# Side-chain swaps in a minibinder against bacterial SUI1

Lysine and glycine pose different problems for a binder. Lysine carries a positive charge on a long, flexible hydrocarbon stem, whereas glycine offers only backbone. The site considered here, on the bacterial putative translation initiation factor SUI1, presents both, in a helix and its neighbouring loops.

Target sequence: MSDDSLVYSTGSGRINQQKEKSITPSDGYARVRRETKGRKGKGVIVISGLGLDNKALKELAKKLKKTCGSGGSVVDETIEVQGDKRDVIQQVLEKAGFKVKFTGG

Starting binder sequence: SEIEELVELIAENAANAEHFAYIVMDFAEDYVEDGASKEEIREFMTKAIRKMRKSYSGEDAEELLRRLIRFMIELLQ

Computed backbone of the complex, before any changes:
């Protein structure tokens, strides 16, 4: 009886299971809420539900910041704009093709 | 101009000199990331610095102003 030589893979490779970042689809509505973390009264406007990739989110954030004259950033799939200029943000989002829902509160 | 209008909006939003300087630097980083010309960056920074000098006074404001000037010089290197 000849012995079979079994070659076992020593594939102890460290394949990290990277969670692929998928874009949450938009229903055509941008969801806008106010968060008052940190400073009194001013807070941050948080915009979600945009269905945009990170590059497009950054581009929209820069437009929002510029129109408001305020700081802001992209966080996950949201845009945060400092201040409370809700009406200006709504106008920019509507020109970008979104309908706007105010959420929270 | 468009830059003058932006600087005025920043001034309206800023709660104090420190906040003004923060917003200015945040926009300057955006200009650099977007590949704006050094002329455009200089125009923005110069107008922001002039606005800050007219709007705020005191030792804290003077230190922030010097910090913005150094920041502009570094951006334009």

In the starting model, the first helix of the 77-residue binder lay against target K66, C68, G69 and K85, and the second against target K62, K65, K66, G69 and S70. Each round tested one swap against the baseline, meaning the best design up to that point. Every structure described here, and every gain, loss or neutral result, was computed rather than measured.

## Round 1: I23→M

Binder I23, in the second helix, rested against target S70. With methionine there, predicted affinity decreased. M23 still touched S70, and binder F27 now reached it too, so the contacts did not explain the loss. A branched, less flexible side chain may have suited the spot better.

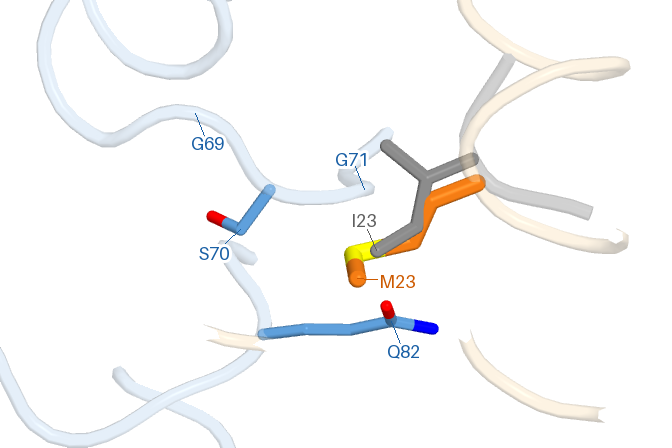
The I23→M swap beside target G69, S70, G71 and Q82, with the old side chain gray, the new one orange and target residues blue. The close-ups each come from a single predicted structure, whose polar contacts are dashed; the description keeps to bonds found in a majority of the models.

## Round 2: F27→S

Serine replaced binder F27, whose ring lay across target K65, K66 and G69. The predicted effect was negative, and the variant could not be placed reliably on the target. A small hydroxyl group was probably a poor substitute for a ring that could cover lysine stems and exposed backbone.

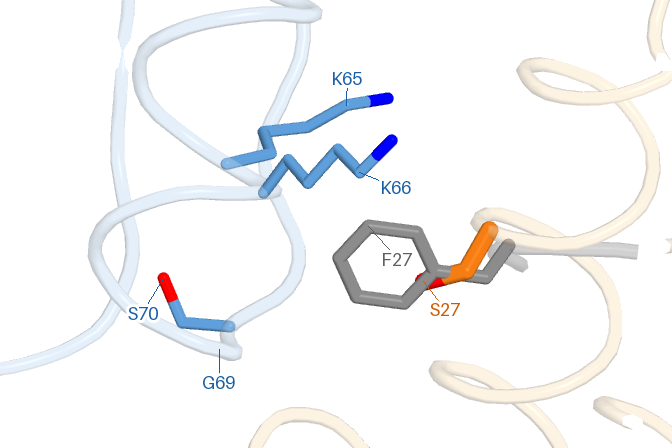
F27→S, shown with target K65, K66, G69 and S70.

## Round 3: L9→W

In the binder's first helix, L9 touched target G69. The tryptophan variant underperformed in silico by a wide margin. Its modelled position was uncertain, but the bulky double ring may have been hard to accommodate so near the target backbone.

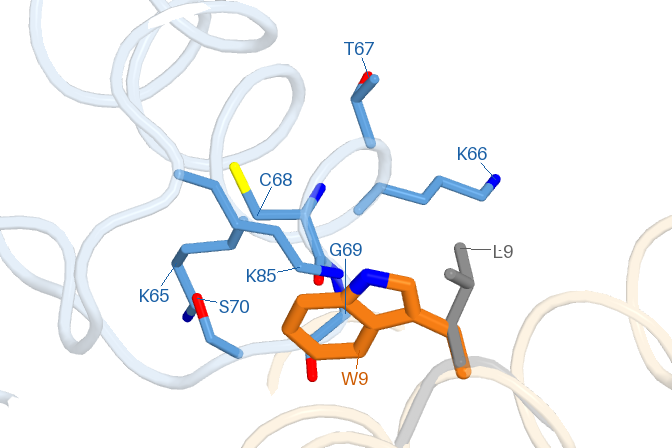
L9→W laid onto the baseline's pose, with target K65, K66, T67, C68, G69, S70 and K85.

## Round 4: F27→A

This swap trimmed binder F27 to a methyl group, removing the ring that met target K65, K66 and G69. It was expected to reduce affinity, and no dependable binding arrangement emerged. Since alanine is nonpolar, lost contact surface seemed a better explanation for this result and the serine one than added polarity.

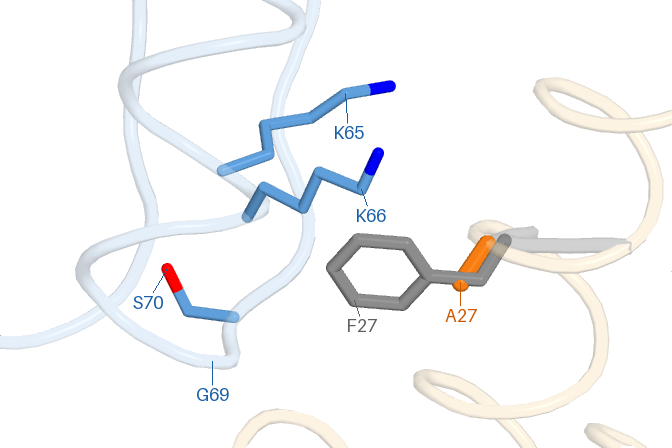
F27→A, with K65, K66, G69 and S70 of the target.

## Round 5: Y22→H

Binder Y22, in the second helix, only grazed target Q82. Histidine left predicted affinity about the same and made no lasting contact with the target. The position apparently contributed little in this design, and the baseline kept its tyrosine.

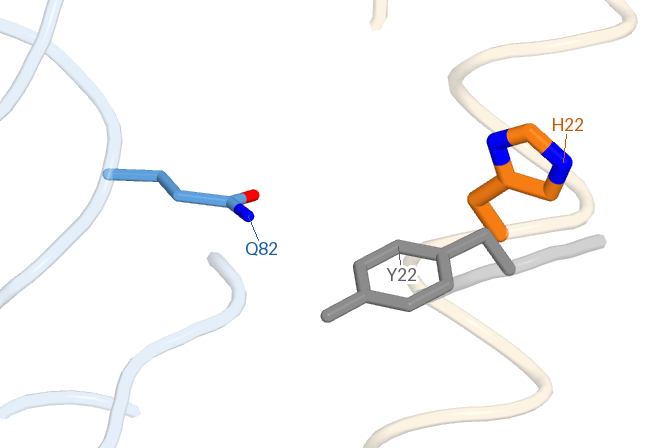
Y22→H near target Q82.

## Round 6: L9→Y

Tyrosine took the place of binder L9 next to target G69. The predicted effect was neutral, so the swap was not kept. Y9 hydrogen-bonded to the backbone of target T67 and lay against T67, C68, G69 and K85. These added contacts may merely have offset the cost of fitting a ring there: a busier interface need not be a better one.

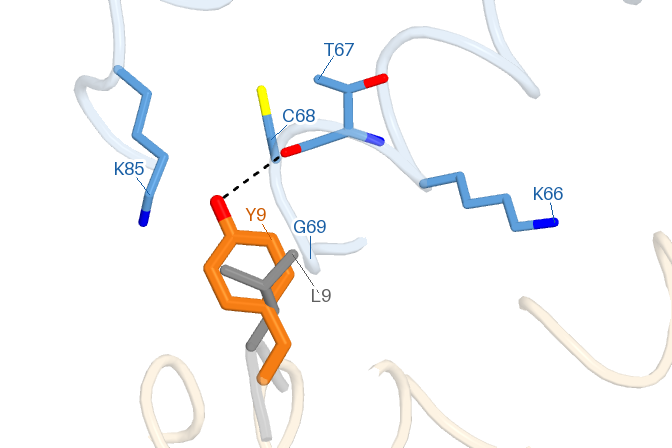
L9→Y among target K66, T67, C68, G69 and K85.

## Round 7: L6→P

Binder L6, in the first helix, leaned on target K66. Predicted affinity decreased with proline, which had no consistent target contact, although binder N13 now pressed against target G69. Proline lacks the backbone hydrogen-bond donor that a helix uses, so the swap may have disturbed the helix as well as removing a nonpolar contact.

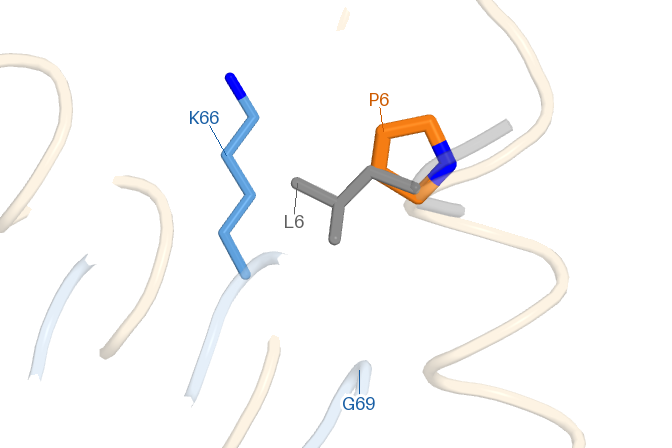
L6→P alongside target K66 and G69.

## Round 8: N13→Q

Binder N13 hydrogen-bonded to target K85 and to the backbone of C68 and G69. Glutamine, longer by one carbon, roughly matched the baseline in silico and was not adopted. Q13 simply rested on G69, while binder Y22 settled against target Q82. The original hydrogen bonds were evidently dispensable, or else the new packing made up for them.

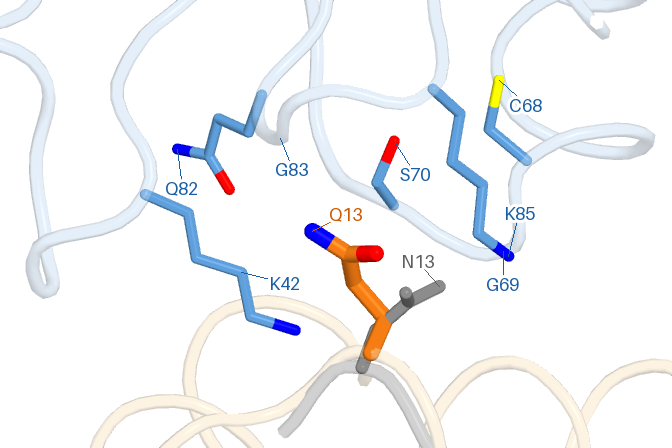
N13→Q, with target K42, C68, G69, S70, Q82, G83 and K85.

## Round 9: F27→V

Valine, branched and hydrophobic, replaced binder F27 opposite target K65, K66 and G69. This variant underperformed in silico. V27 only brushed target S70, which suggested that hydrophobic character was insufficient without the reach and broad face of the ring.

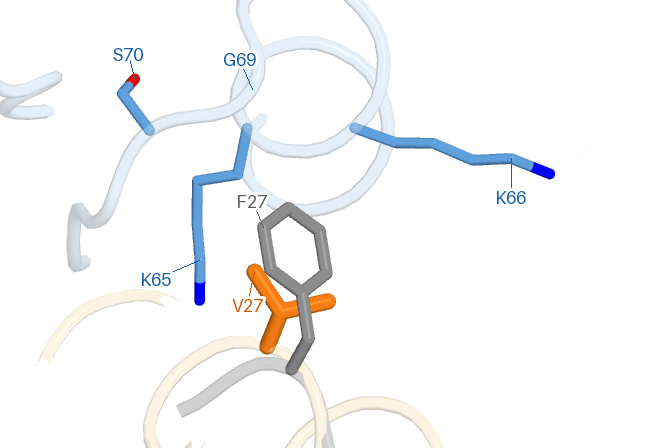
F27→V beside target K65, K66, G69 and S70.

## Round 10: N13→Y

Binder N13, with its hydrogen bonds to target C68, G69 and K85, became tyrosine. The predicted effect was negative, and the modelled complex was unreliable. Glutamine had given up the same bonds without penalty, so the size and rigidity of the ring were the likelier cause.

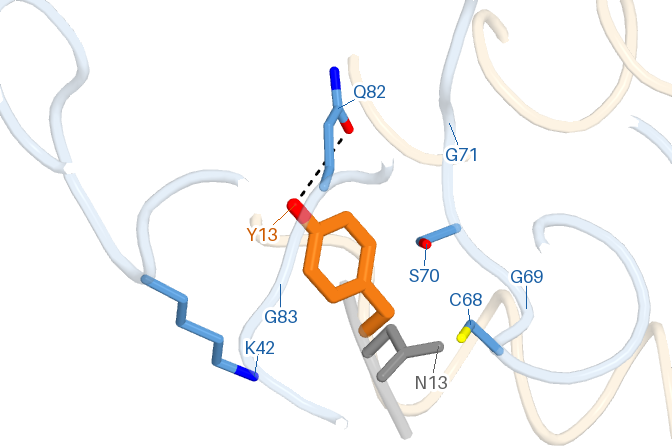
N13→Y, with target K42, C68, G69, S70, G71, Q82 and G83.

## Round 11: F27→K

Lysine was placed where binder F27 had covered target K65, K66 and G69. Predicted affinity decreased sharply, with no trustworthy placement of the binder. The swap probably combined two penalties, losing the ring and bringing a positive charge up to the target's lysines.

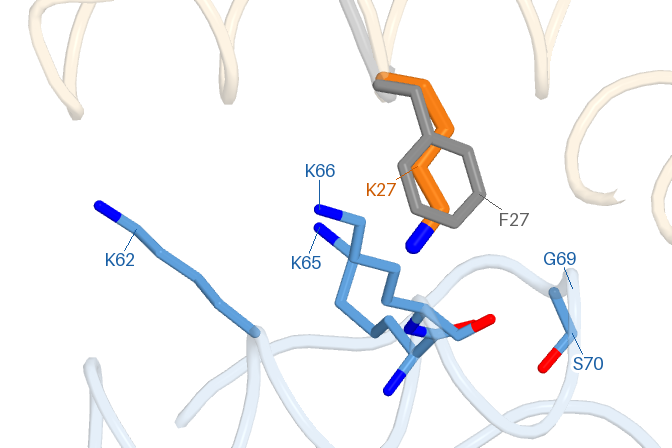
F27→K superimposed on the baseline's pose, with target K62, K65, K66, G69 and S70.

## Round 12: H19→Y

Early in the second helix, binder H19 made only glancing contact with target Q82. Tyrosine was expected to leave affinity essentially unchanged. Y19 reached target K40, but a neutral ring against that flexible side chain apparently added little, and histidine stayed in the baseline.

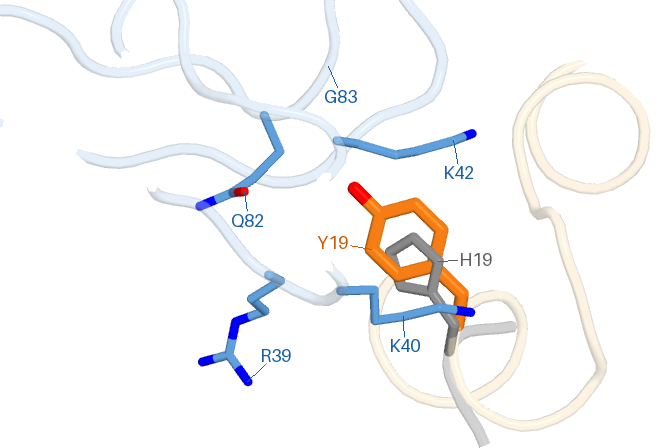
H19→Y near target R39, K40, K42, Q82 and G83.

## Round 13: D34→K

This swap reversed the charge of binder D34, which lay against target K62 and formed a salt bridge with it. The predicted effect was strongly negative. No credible binding geometry remained to inspect, but turning an attraction to K62 into a repulsion was the likely reason.

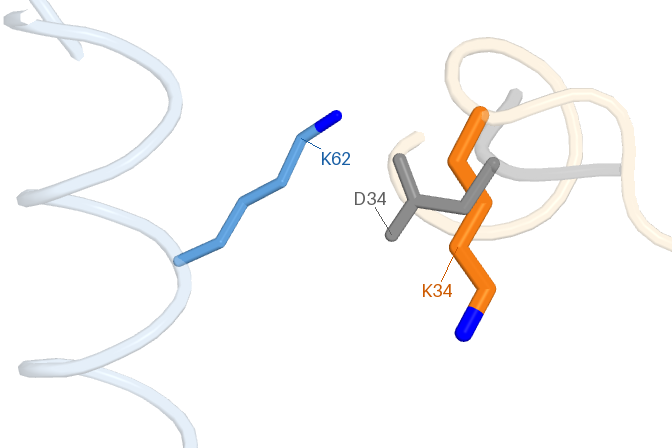
D34→K opposite target K62.

## Round 14: D30→G

Binder D30, in the second helix, touched target K62 and paired its charge with K65. The glycine variant underperformed in silico, and its position on the target was poorly defined. Removing the carboxylate probably mattered, and glycine's flexibility may also have loosened the helix.

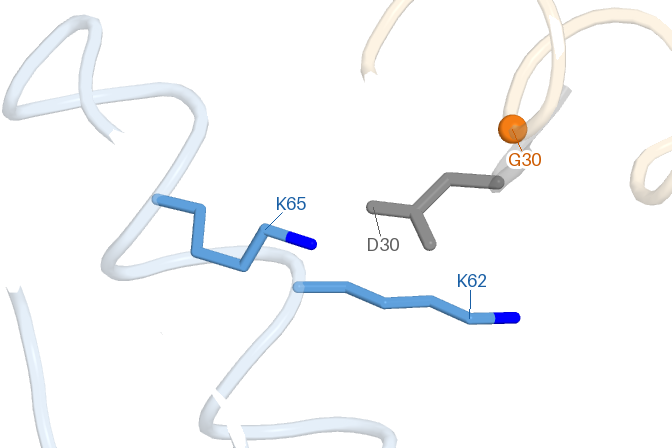
D30→G, shown with target K62 and K65.

## Round 15: L9→F

Phenylalanine replaced binder L9 at its contact with target G69. The swap was expected to reduce affinity and yielded no reliable model of the complex. Taken with tryptophan and tyrosine, it suggested that aromatic bulk carried a cost here, which tyrosine perhaps recovered through its hydrogen bond to target T67.

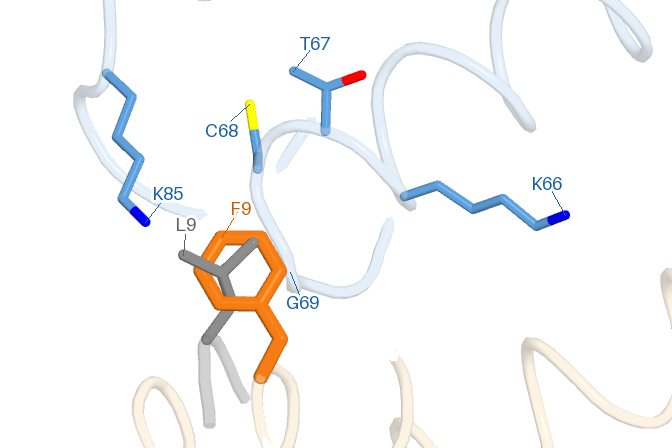
L9→F among target K66, T67, C68, G69 and K85.

## Round 16: D30→F

Binder D30, the neighbour of target K62 and salt-bridge partner of K65, became phenylalanine. Predicted affinity decreased. F30 lay against both lysines but could not form a salt bridge, and the bridge from binder E33 to target K62 also disappeared. As with glycine, the result pointed to a need for negative charge, which packing alone did not meet.

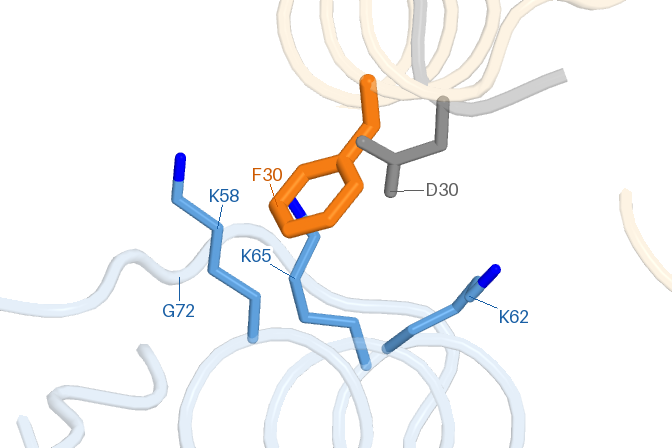
D30→F beside target K58, K62, K65 and G72.

## Round 17: N16→D

The baseline was still the starting design, in which N16, in the loop between the first two helices, had no persistent target contact. Aspartate there was expected to enhance affinity, and this variant became the new baseline. D16 formed a salt bridge with target K40, while binder H19 and Y22 gained contact with target R39. Because aspartate and asparagine are nearly the same shape, the added charge was the probable source of the gain.

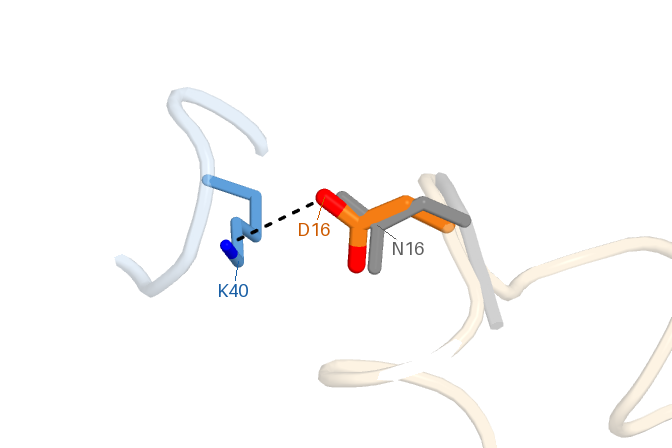
N16→D next to target K40.

## Round 18: H19→D

In the baseline carrying D16, binder H19 lay against target R39, K40 and K42. The aspartate variant outperformed that baseline in silico by a large margin and was kept. D19 formed salt bridges with R39 and K42 while staying in contact with K40. Elsewhere, binder N13 gained packing against target G69, binder E18 met K40, and binder D34 no longer sat close to the like-charged target E59. A carboxylate probably complemented this basic loop much better than mostly neutral histidine, or the tyrosine tried on the earlier baseline.

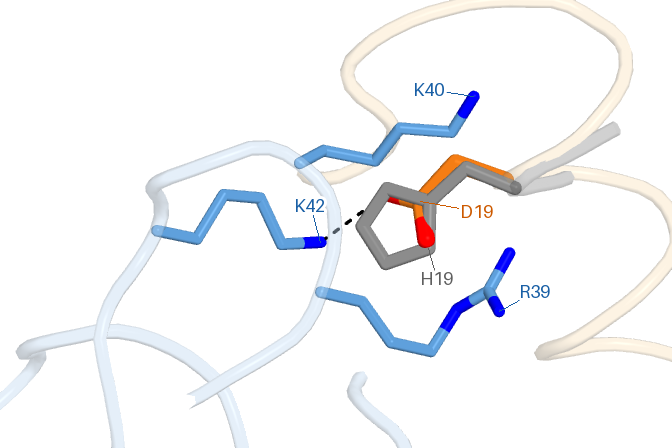
H19→D, with target R39, K40 and K42.

## The resulting design

The best design carried N16→D and H19→D. Its predicted affinity was far above that of the start, and its interface was modelled with confidence.

Final binder sequence: SEIEELVELIAENAADAEDFAYIVMDFAEDYVEDGASKEEIREFMTKAIRKMRKSYSGEDAEELLRRLIRFMIELLQ

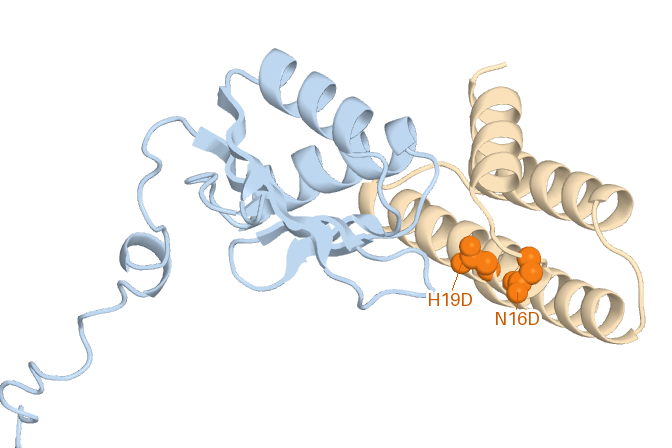
The whole final complex, with the target pale blue, the binder pale orange and the side chains from N16→D and H19→D as orange spheres.

## What this target wants from a binder

The predictions favored acidic side chains facing two basic patches. At the target's helix, binder D26 and D30 paired with K65, and binder E33 and D34 with K62; of these, only D30 and D34 were tested by swaps. At the target's basic loop, binder D16 and E18 paired with K40, and binder D19 with R39 and K42. Both predicted gains arose there, at positions that began with little or no contact, although D19 was tested only in the presence of D16.

Between the patches, the predictions favored keeping the nonpolar residues that met target K65 through S70: the aromatic ring of F27, leucine at binder positions 6 and 9, and isoleucine at 23. Tyrosine was tolerated at 9, either amide served at 13, and histidine could stand in for Y22 in the starting design.

The models argued against positive charge at binder positions 27 and 34, small side chains at 27, loss of the acid at 30, and proline at 6. They also disfavored tryptophan or phenylalanine at 9, tyrosine at 13 and methionine at 23. Among the swaps tried, added bulk never raised predicted affinity, whereas giving the target's unpaired positive charges an acidic partner did.